The target is the integrase/recombinase XerD from Eubacteriales, in a sequence that may represent a single domain. The site is a largely helical surface formed by its N-terminal and C-terminal segments and a stretch from the middle of the chain. The binder is a 126-residue nanobody. All structures and binding effects described here are computed predictions, not experimental findings.

Target sequence: MQELKLLTENYLSYCLYRKNLNPKTIKAYSIDLNQFINFMEYSRYEINKGGVSNYLTHIHKIFKPKTIKRKIACLKAFFNYLE

Starting binder: QVQLVESGGGLVQAGGSLRLSCAASGNITKIYVQGWYRQTPGSQRELVATITRNIGPGAGNTNYVDSVKGRFTISGDNAKNTVYLQMSSLKPEDTAVYYCNLVQVRSSSLSYYRYWGQGTQVTVSS

Predicted structure:
Amino acid sequence: MQELKLLTENYLSYCLYRKNLNPKTIKAYSIDLNQFINFMEYSRYEINKGGVSNYLTHIHKIFKPKTIKRKIACLKAFFNYLE
Amino acid sequence: QVQLVESGGGLVQAGGSLRLSCAASGNITKIYVQGWYRQTPGSQRELVATITRNIGPGAGNTNYVDSVKGRFTISGDNAKNTVYLQMSSLKPEDTAVYYCNLVQVRSSSLSYYRYWGQGTQVTVSS
Repeated sequence: MQELKLLTENYLSYCLYRKNLNPKTIKAYSIDLNQFINFMEYSRYEINKGGVSNYLTHIHKIFKPKTIKRKIACLKAFFNYLE
Repeated sequence: QVQLVESGGGLVQAGGSLRLSCAASGNITKIYVQGWYRQTPGSQRELVATITRNIGPGAGNTNYVDSVKGRFTISGDNAKNTVYLQMSSLKPEDTAVYYCNLVQVRSSSLSYYRYWGQGTQVTVSS
């Protein structure tokens, strides 16, 4: 998981320096990405369609719809940026 | 899908230098992490250095384990898809098999992929 954390740092740096997003937005993205990484680490699910589906099920149980929408959008943007 | 080939290992006296190379080929994404790990018999692979590779914006940030800071330098050549580990002031405790790796993600499969090279032996004699 160390390399995935480095990729999140790269994405957040891009958001700060190339997209010029405000610090509150970047902090929210950092929280969302760290929650995803922590879930995958502790659950030991592989990061693939099945494991990500388990994460989505998890957040649907504990967060409100608006928050879930933001977390999903953040994760998609992150993966799309790296590819 | 991704292949990694290490080279540059060998036998060297303490205080000497070596440069390891890791040539990558295959289906590589825009942004990925390459690194060097090392392993001695009976131990787990330990991280030595990482470099974030980026075809777009965002320079290649590097990280090192404390025991090699100031002695080892990781660098990349985007034109050759090659990562180097310049090792200086080598010590007998640096003796290990050195492995390069590459980590990338795929958006369409929502998957995280890790690839390893075959390893190259570095032996530092006293």

Numbering is sequential along each chain and follows no antibody scheme. Substitutions are always in the binder. Each trial modifies the current lead, initially the starting binder, and is carried forward only where stated.

Trial 1 changes K to R at position 30 in CDR1 and N to H at position 54 in CDR2. K30 hydrogen-bonds to the backbone of target Y81 and L82 and rests against E83, while N54 grazes target N10. The predicted binding outlook is neutral. R30 keeps both hydrogen bonds and H54 has no steady contact, so one long basic side chain appears to serve as well as another at position 30.

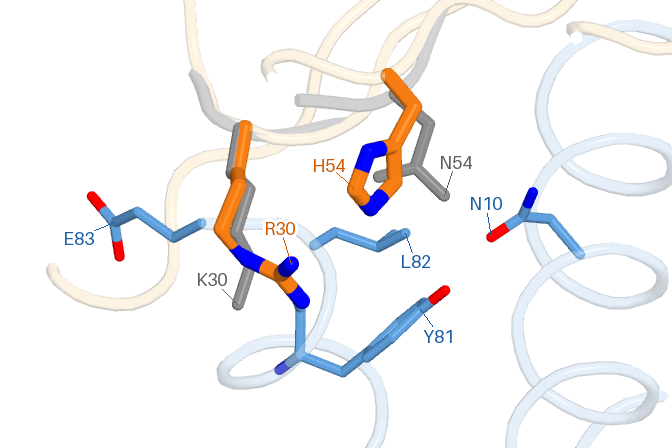
K to R at position 30 and N to H at position 54 near target N10, Y81, L82 and E83, with old side chains gray, new ones orange and target residues blue. Throughout, dashed lines are the polar contacts of just the one model drawn; the text follows the consensus of the predictions, so the two can differ.

Trial 2 changes I to L at position 31, V to L at position 33 and P to L at position 57. I31 lies against target Y81 and L82, V33 against target E3, L6 and L7, and P57 has no steady partner. The computed call is that binding is sharply down. No reliable complex emerges, so contacts cannot explain the loss, although leucine may fit poorly where β-branched residues sat.

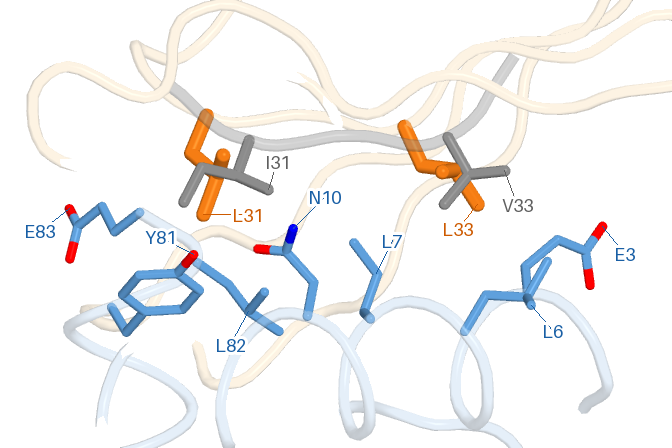
I to L at position 31 and V to L at position 33, with target E3, L6, L7, Y81 and L82.

Trial 3 changes T to V at position 52 and, in CDR3, L to M at position 110 and Y to F at position 112. T52 touches target N10. L110 contacts target V52 and F79, Y112 contacts target L4 and I47, and their backbones bond to target N48 and I47, respectively. Carrying these substitutions, the binder is predicted to interact more strongly than the current lead, and it takes that place. Binder V52 meets target L6, M110 gives up the backbone bond but reaches target L75 and K76, and F112 adds target E3, L7 and F79. Fuller nonpolar packing probably explains the gain, though no substitution is isolated.

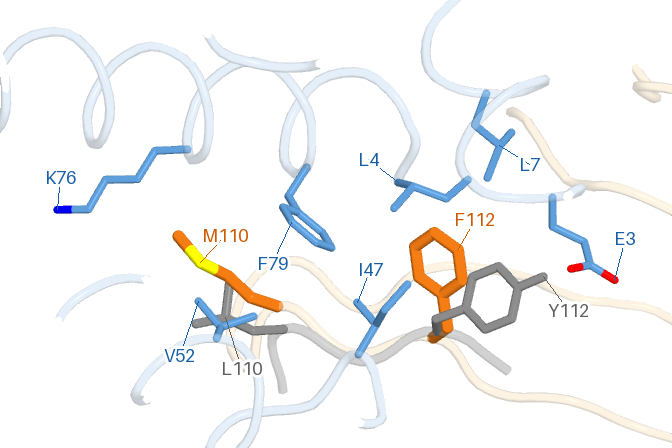
L to M at position 110 and Y to F at position 112, with target L4, L7, I47, V52, K76 and F79.

Trial 4 changes T to Y at position 50 and S to N at position 107. T50 skims target Q2 and L6, while S107 sits against target F79 and hydrogen-bonds to N80 and E83. The variant is thought to be less able to bind. Y50 gains a hydrogen bond to target E3, but N107 loses target N80, suggesting that position 107 has little spare room.

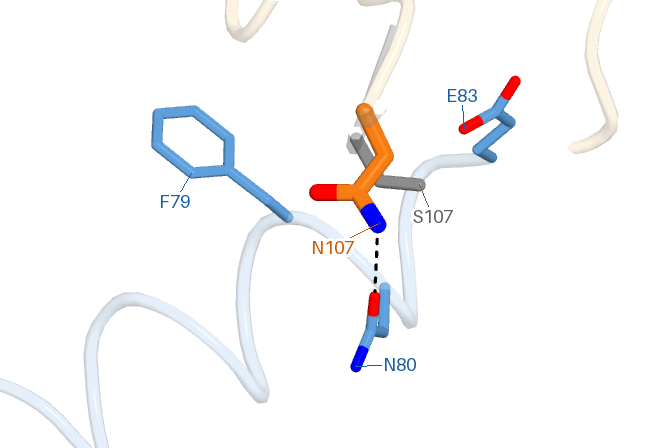
S to N at position 107, with target F79, N80 and E83.

Trial 5 changes V to P at position 103, S to Y at position 107 and S to R at position 109. V103 contacts target E3, S107 lies against target F79, N80 and E83, and S109 brushes target N48 and K49. Affinity is estimated to be far lower than that of the current lead. The model finds no dependable binding arrangement. Proline could distort CDR3, or tyrosine could crowd the target.

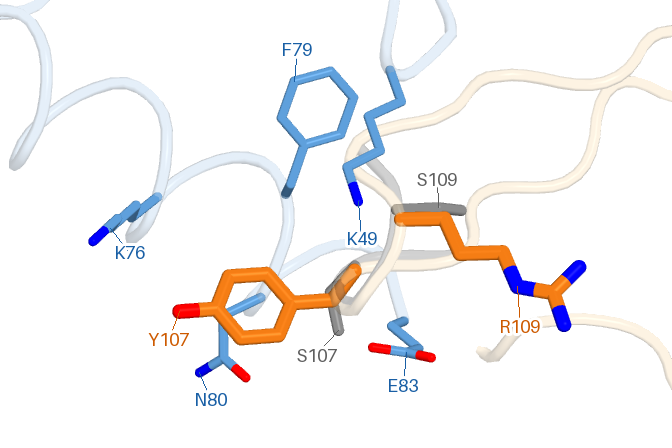
S to Y at position 107 and S to R at position 109, with target K49, F79, N80 and E83.

Trial 6 changes T to R at position 29, G to N at position 58 and F to W at position 112. T29 touches target E83, G58 grazes target N10, and F112 sits among target E3, L4, L7, I47 and F79. Against the current lead, the variant ranks lower for predicted binding. R29 loses its contact, N58 makes only glancing ones, and W112 loses target F79, perhaps because the larger ring seats differently.

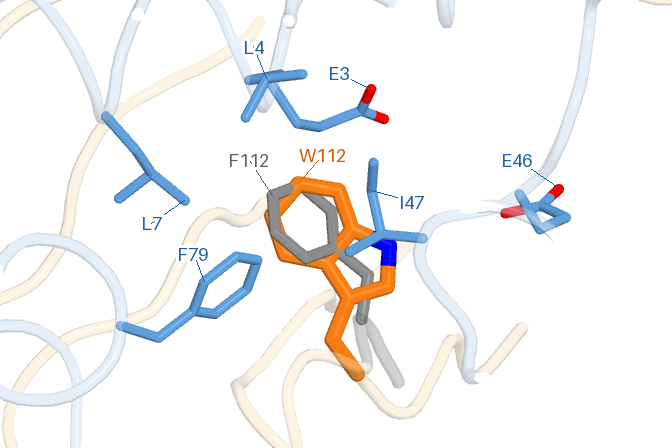
F to W at position 112, with target L4, L7, I47 and F79.

Trial 7 changes I to V at position 31 and V to L at position 103. I31 contacts target N10, Y81 and L82, and V103 contacts target E3. The predicted binding outlook is negative. V31 loses target N10 but keeps the others, and L103 still meets target E3. These modest shifts do not identify the cause.

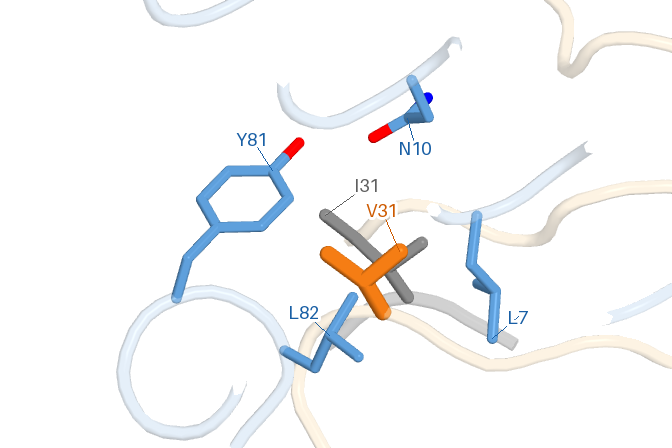
I to V at position 31, with target L7, N10, Y81 and L82.

Trial 8 changes K to P at position 30 and R to G at position 114. K30 bonds to the target Y81 backbone and touches E83, and R114 forms a salt bridge with target E3. The computed call is that binding is down. The Y81 bond and the salt bridge disappear, as does the backbone bond from binder I31 to target L82. Lost charge pairing and a proline-constrained CDR1 are both plausible causes.

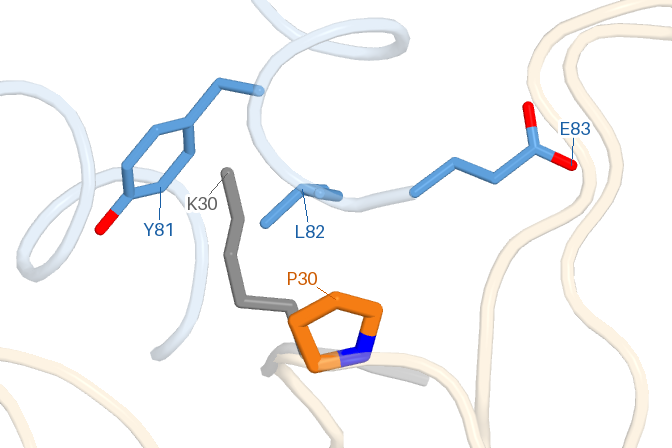
K to P at position 30, with target Y81, L82 and E83.

Trial 9 changes Q to R at position 104 and S to A at position 107. Q104 has no steady contact, while S107 hydrogen-bonds to target N80 and E83. With this pair, the modelled interaction is stronger, and the variant becomes the current lead. R104 also makes no steady contact. A107 packs against target F79, N80 and E83 and bonds to E83 through its backbone. A close fit may matter more here than a hydroxyl, although an indirect effect of R104 remains possible.

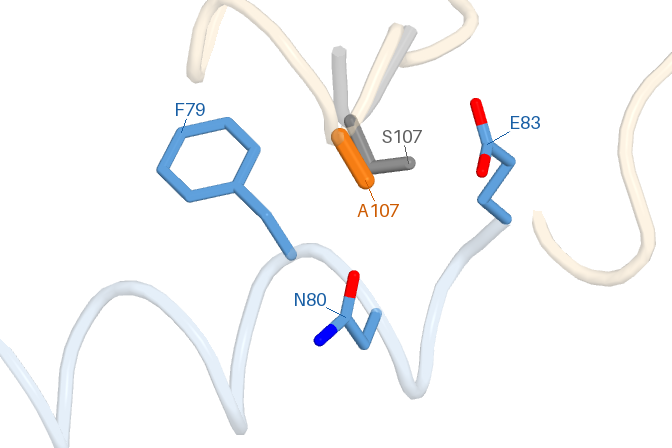
S to A at position 107, with target F79, N80 and E83.

Trial 10 changes V to R at position 52, S to L at position 109 and M to Q at position 110. Binder V52 contacts target L6 and N10, S109 brushes target K49, and M110 lies among target V52, L75, K76 and F79. The variant is expected to be much less able to bind. Its placement on the target is uncertain, but putting charged or polar groups at two largely nonpolar contacts is a plausible penalty.

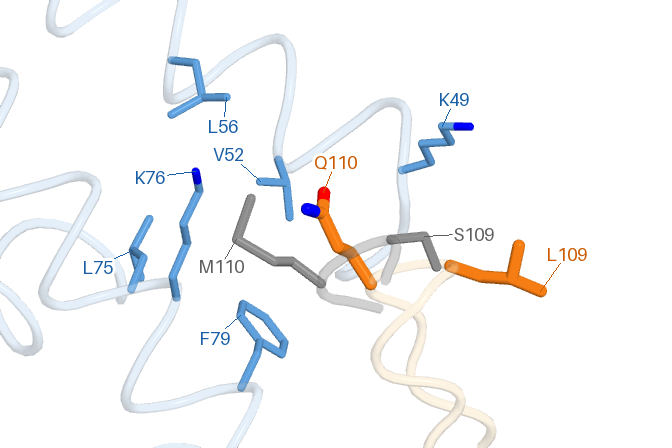
M to Q at position 110 and S to L at position 109, with target K49, V52, L75, K76 and F79.

Trial 11 changes I to L at position 28 and K to R at position 30. I28 has no steady partner, and K30 engages the target Y81 backbone and E83. Estimated affinity is close to that of the current lead. L28 stays free of the target, while R30 trades the Y81 bond for backbone bonds to target L82 and E83. That Y81 bond therefore appears replaceable.

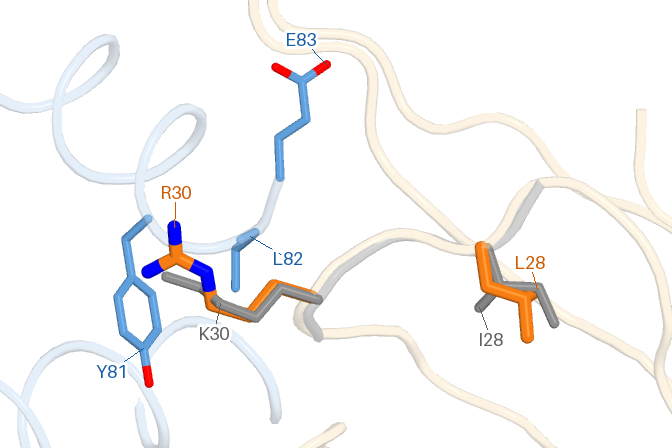
K to R at position 30 and I to L at position 28, with target Y81, L82 and E83.

Trial 12 changes T to S at position 29, I to V at position 31 and V to A at position 105. T29 touches target E83, I31 contacts target Y81 and L82, and V105 contacts target F79, L82 and E83. The variant ranks higher for predicted binding and becomes the current lead. S29 makes only glancing contact, V31 keeps its partners, A105 retains target F79 and L82, and binder F112 now reaches target L82. Smaller side chains may let the loops settle around that leucine. V31 also appears in trial 7, so either its effect depends on context or L103 caused that decline.

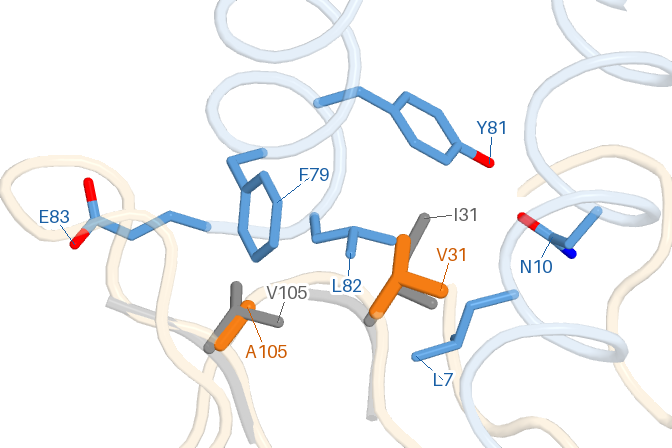
I to V at position 31 and V to A at position 105, with target F79, Y81, L82 and E83.

Trial 13 changes V to M at position 31 and R to H at position 114. V31 contacts target Y81 and L82, and R114 pairs with target E3. The predicted binding outlook is negative. M31 adds target L7 and N10, but the shorter, mostly uncharged H114 only grazes E3. The lost salt bridge may outweigh the added packing.

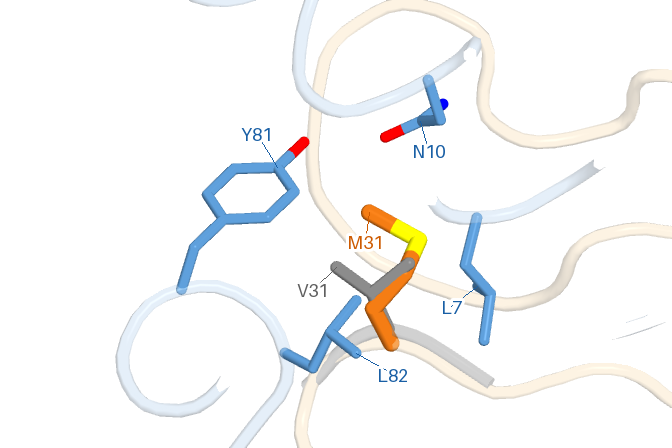
V to M at position 31, with target L7, N10, Y81 and L82.

Trial 14 changes A to E at position 107 and F to Y at position 112. A107 lies against target F79, N80 and E83, and F112 among target L4, L7, I47, F79 and L82. The computed call is that binding is steeply down, with no trustworthy model of the complex. The starting binder accommodates Y112, so the likelier cause is glutamate crowding the site and repelling target E83.

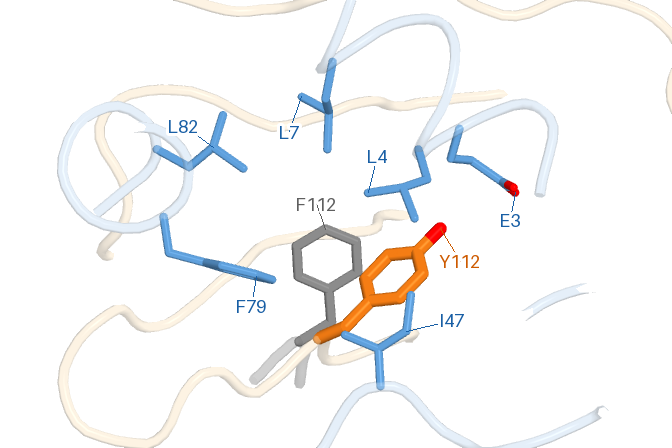
F to Y at position 112, with target L4, L7, I47, F79 and L82.

Trial 15 changes S to I at position 29, P to R at position 57 and A to F at position 105. S29 skims target L82 and E83, P57 rests on target Y14 and R18, and A105 on target F79 and L82. The resulting interaction is predicted to be far weaker than that of the current lead. I29 has no steady contact, and R57 brings positive charge close to target R18. F105 keeps its partners, but binder K30 and V31 lose their backbone bonds to target L82. Repulsion and added bulk may both contribute.

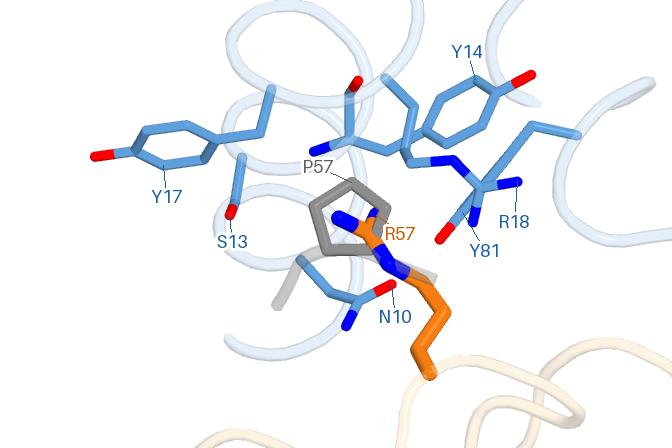
P to R at position 57, with the old binder overlaid on the new pose, near target Y14, Y17 and R18.

Trial 16 changes V to L at position 52, P to Y at position 57 and R to M at position 114. Binder V52 contacts target L6 and N10, P57 contacts target Y14 and R18, and R114 pairs with target E3. The variant is thought to be less able to bind. L52 adds target L7 and Y57 hydrogen-bonds to target N10 and S13. These gains apparently fail to offset losing the salt bridge and the bond from binder S111 to the target K49 backbone.

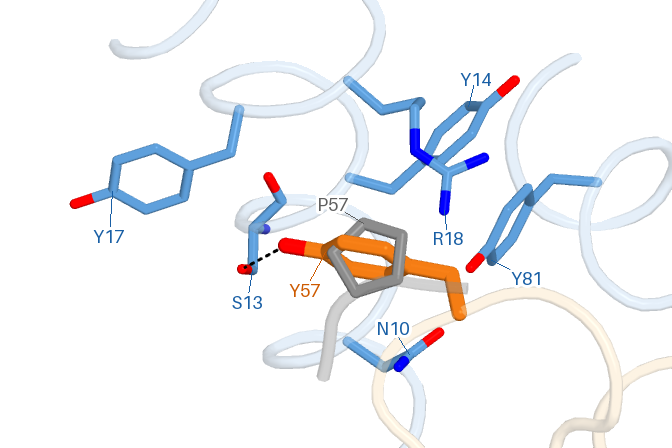
P to Y at position 57, with target N10, S13, Y14 and R18.

Trial 17 changes A to Q at position 59 and F to W at position 112. A59 has no steady contact, while F112 sits among target L4, L7, I47, F79 and L82. Affinity is estimated to be much lower than that of the current lead. Q59 gains no partner, W112 loses target F79 and L82, and binder S111 loses its bond to target K49. Together with trial 6, this suggests that tryptophan fits the pocket poorly.

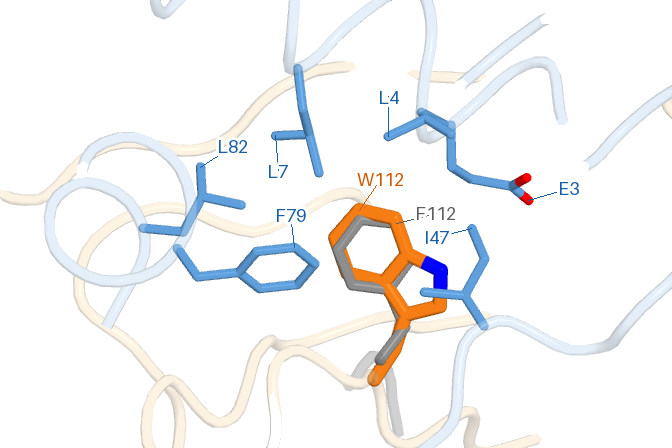
F to W at position 112, with target L4, L7, I47, F79 and L82.

Trial 18 changes T to V at position 50, V to G at position 52 and G to T at position 58. T50 skims target Q2 and L6, binder V52 contacts target L6 and N10, and the G58 backbone bonds to target N10. Against the current lead, the variant ranks far lower for predicted binding. V50 packs against target L6 and T58 bonds to target N10, but G52 leaves almost no contact. The resulting gap may be costly, and binder F112 also loses target L82.

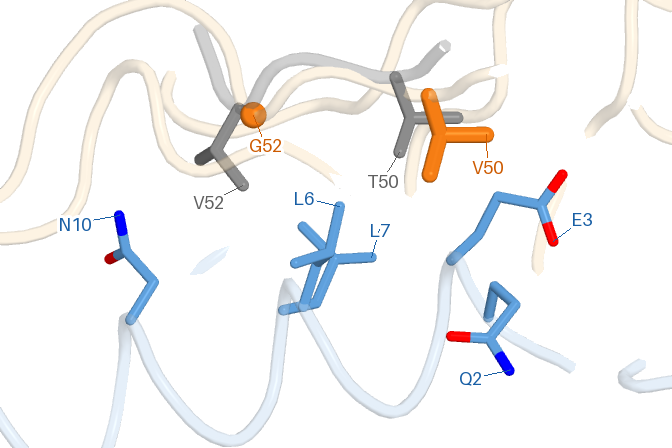
T to V at position 50 and V to G at position 52, with target Q2, L6 and N10.

Trial 19 changes A to S at position 107, S to R at position 109 and S to R at position 111. A107 contacts target F79, N80 and E83, S109 brushes target K49, and S111 touches target N48 and bonds to the K49 backbone. The predicted binding outlook is negative. S107 regains hydrogen bonds to target N80 and E83, R109 remains peripheral, and R111 loses the K49 bond. That loss, or extra positive charge near the lysine, may contribute, and the restored hydrogen bonds do not compensate.

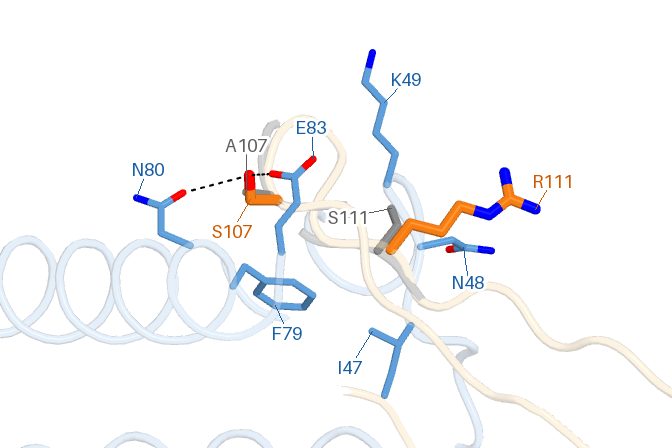
A to S at position 107 and S to R at position 111, with target N48, K49, F79, N80 and E83.

The best design is the trial 12 variant, which also carries the substitutions of trials 3 and 9. It is predicted to bind far better than the starting binder, and its interface is modelled with confidence.

Final binder: QVQLVESGGGLVQAGGSLRLSCAASGNISKVYVQGWYRQTPGSQRELVATIVRNIGPGAGNTNYVDSVKGRFTISGDNAKNTVYLQMSSLKPEDTAVYYCNLVRARASSMSFYRYWGQGTQVTVSS

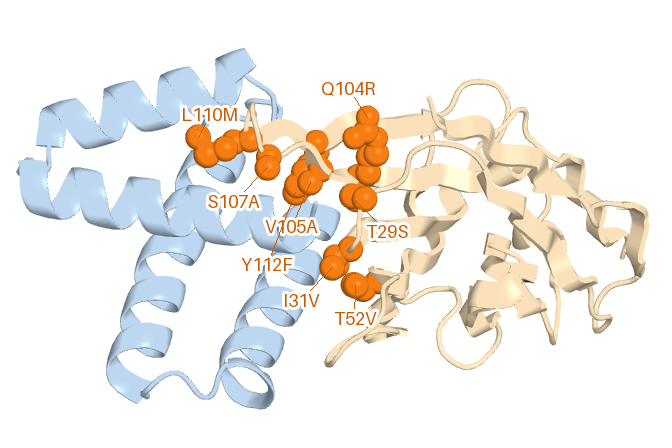
The final complex, with the target pale blue, the binder pale orange and side chains that differ from the start as orange spheres.

The predictions favor a binder that covers this target's nonpolar surface with closely fitted side chains, though every trial combines substitutions and single-position preferences remain inferences. CDR3 carries much of the interface. It favors phenylalanine at position 112 against target L4, L7, I47, F79 and L82, methionine at 110 against target V52, L75, K76 and F79, and alanine at 105 and 107 beside target F79. Valines at binder positions 31, 33 and 52 cover target Y81, L82, L7 and L6, and P57 rests on target Y14 and R18.

The favored polar anchors are binder R114 and framework Y37 at target E3, which V103 also touches, and binder S111 at the target K49 backbone. Backbone bonds link binder positions 30 and 31 to target L82, position 58 to N10, position 107 to E83 and position 112 to I47. Position 30 accepts lysine or arginine.

The predictions argue against tryptophan at 112, bulk at 105 or 107, a polar residue at 110, glycine or arginine at 52, and loss of the arginine at 114. They also disfavor like charges near target R18 or E83. Extra contacts and hydrogen bonds alone do not reliably improve predicted binding.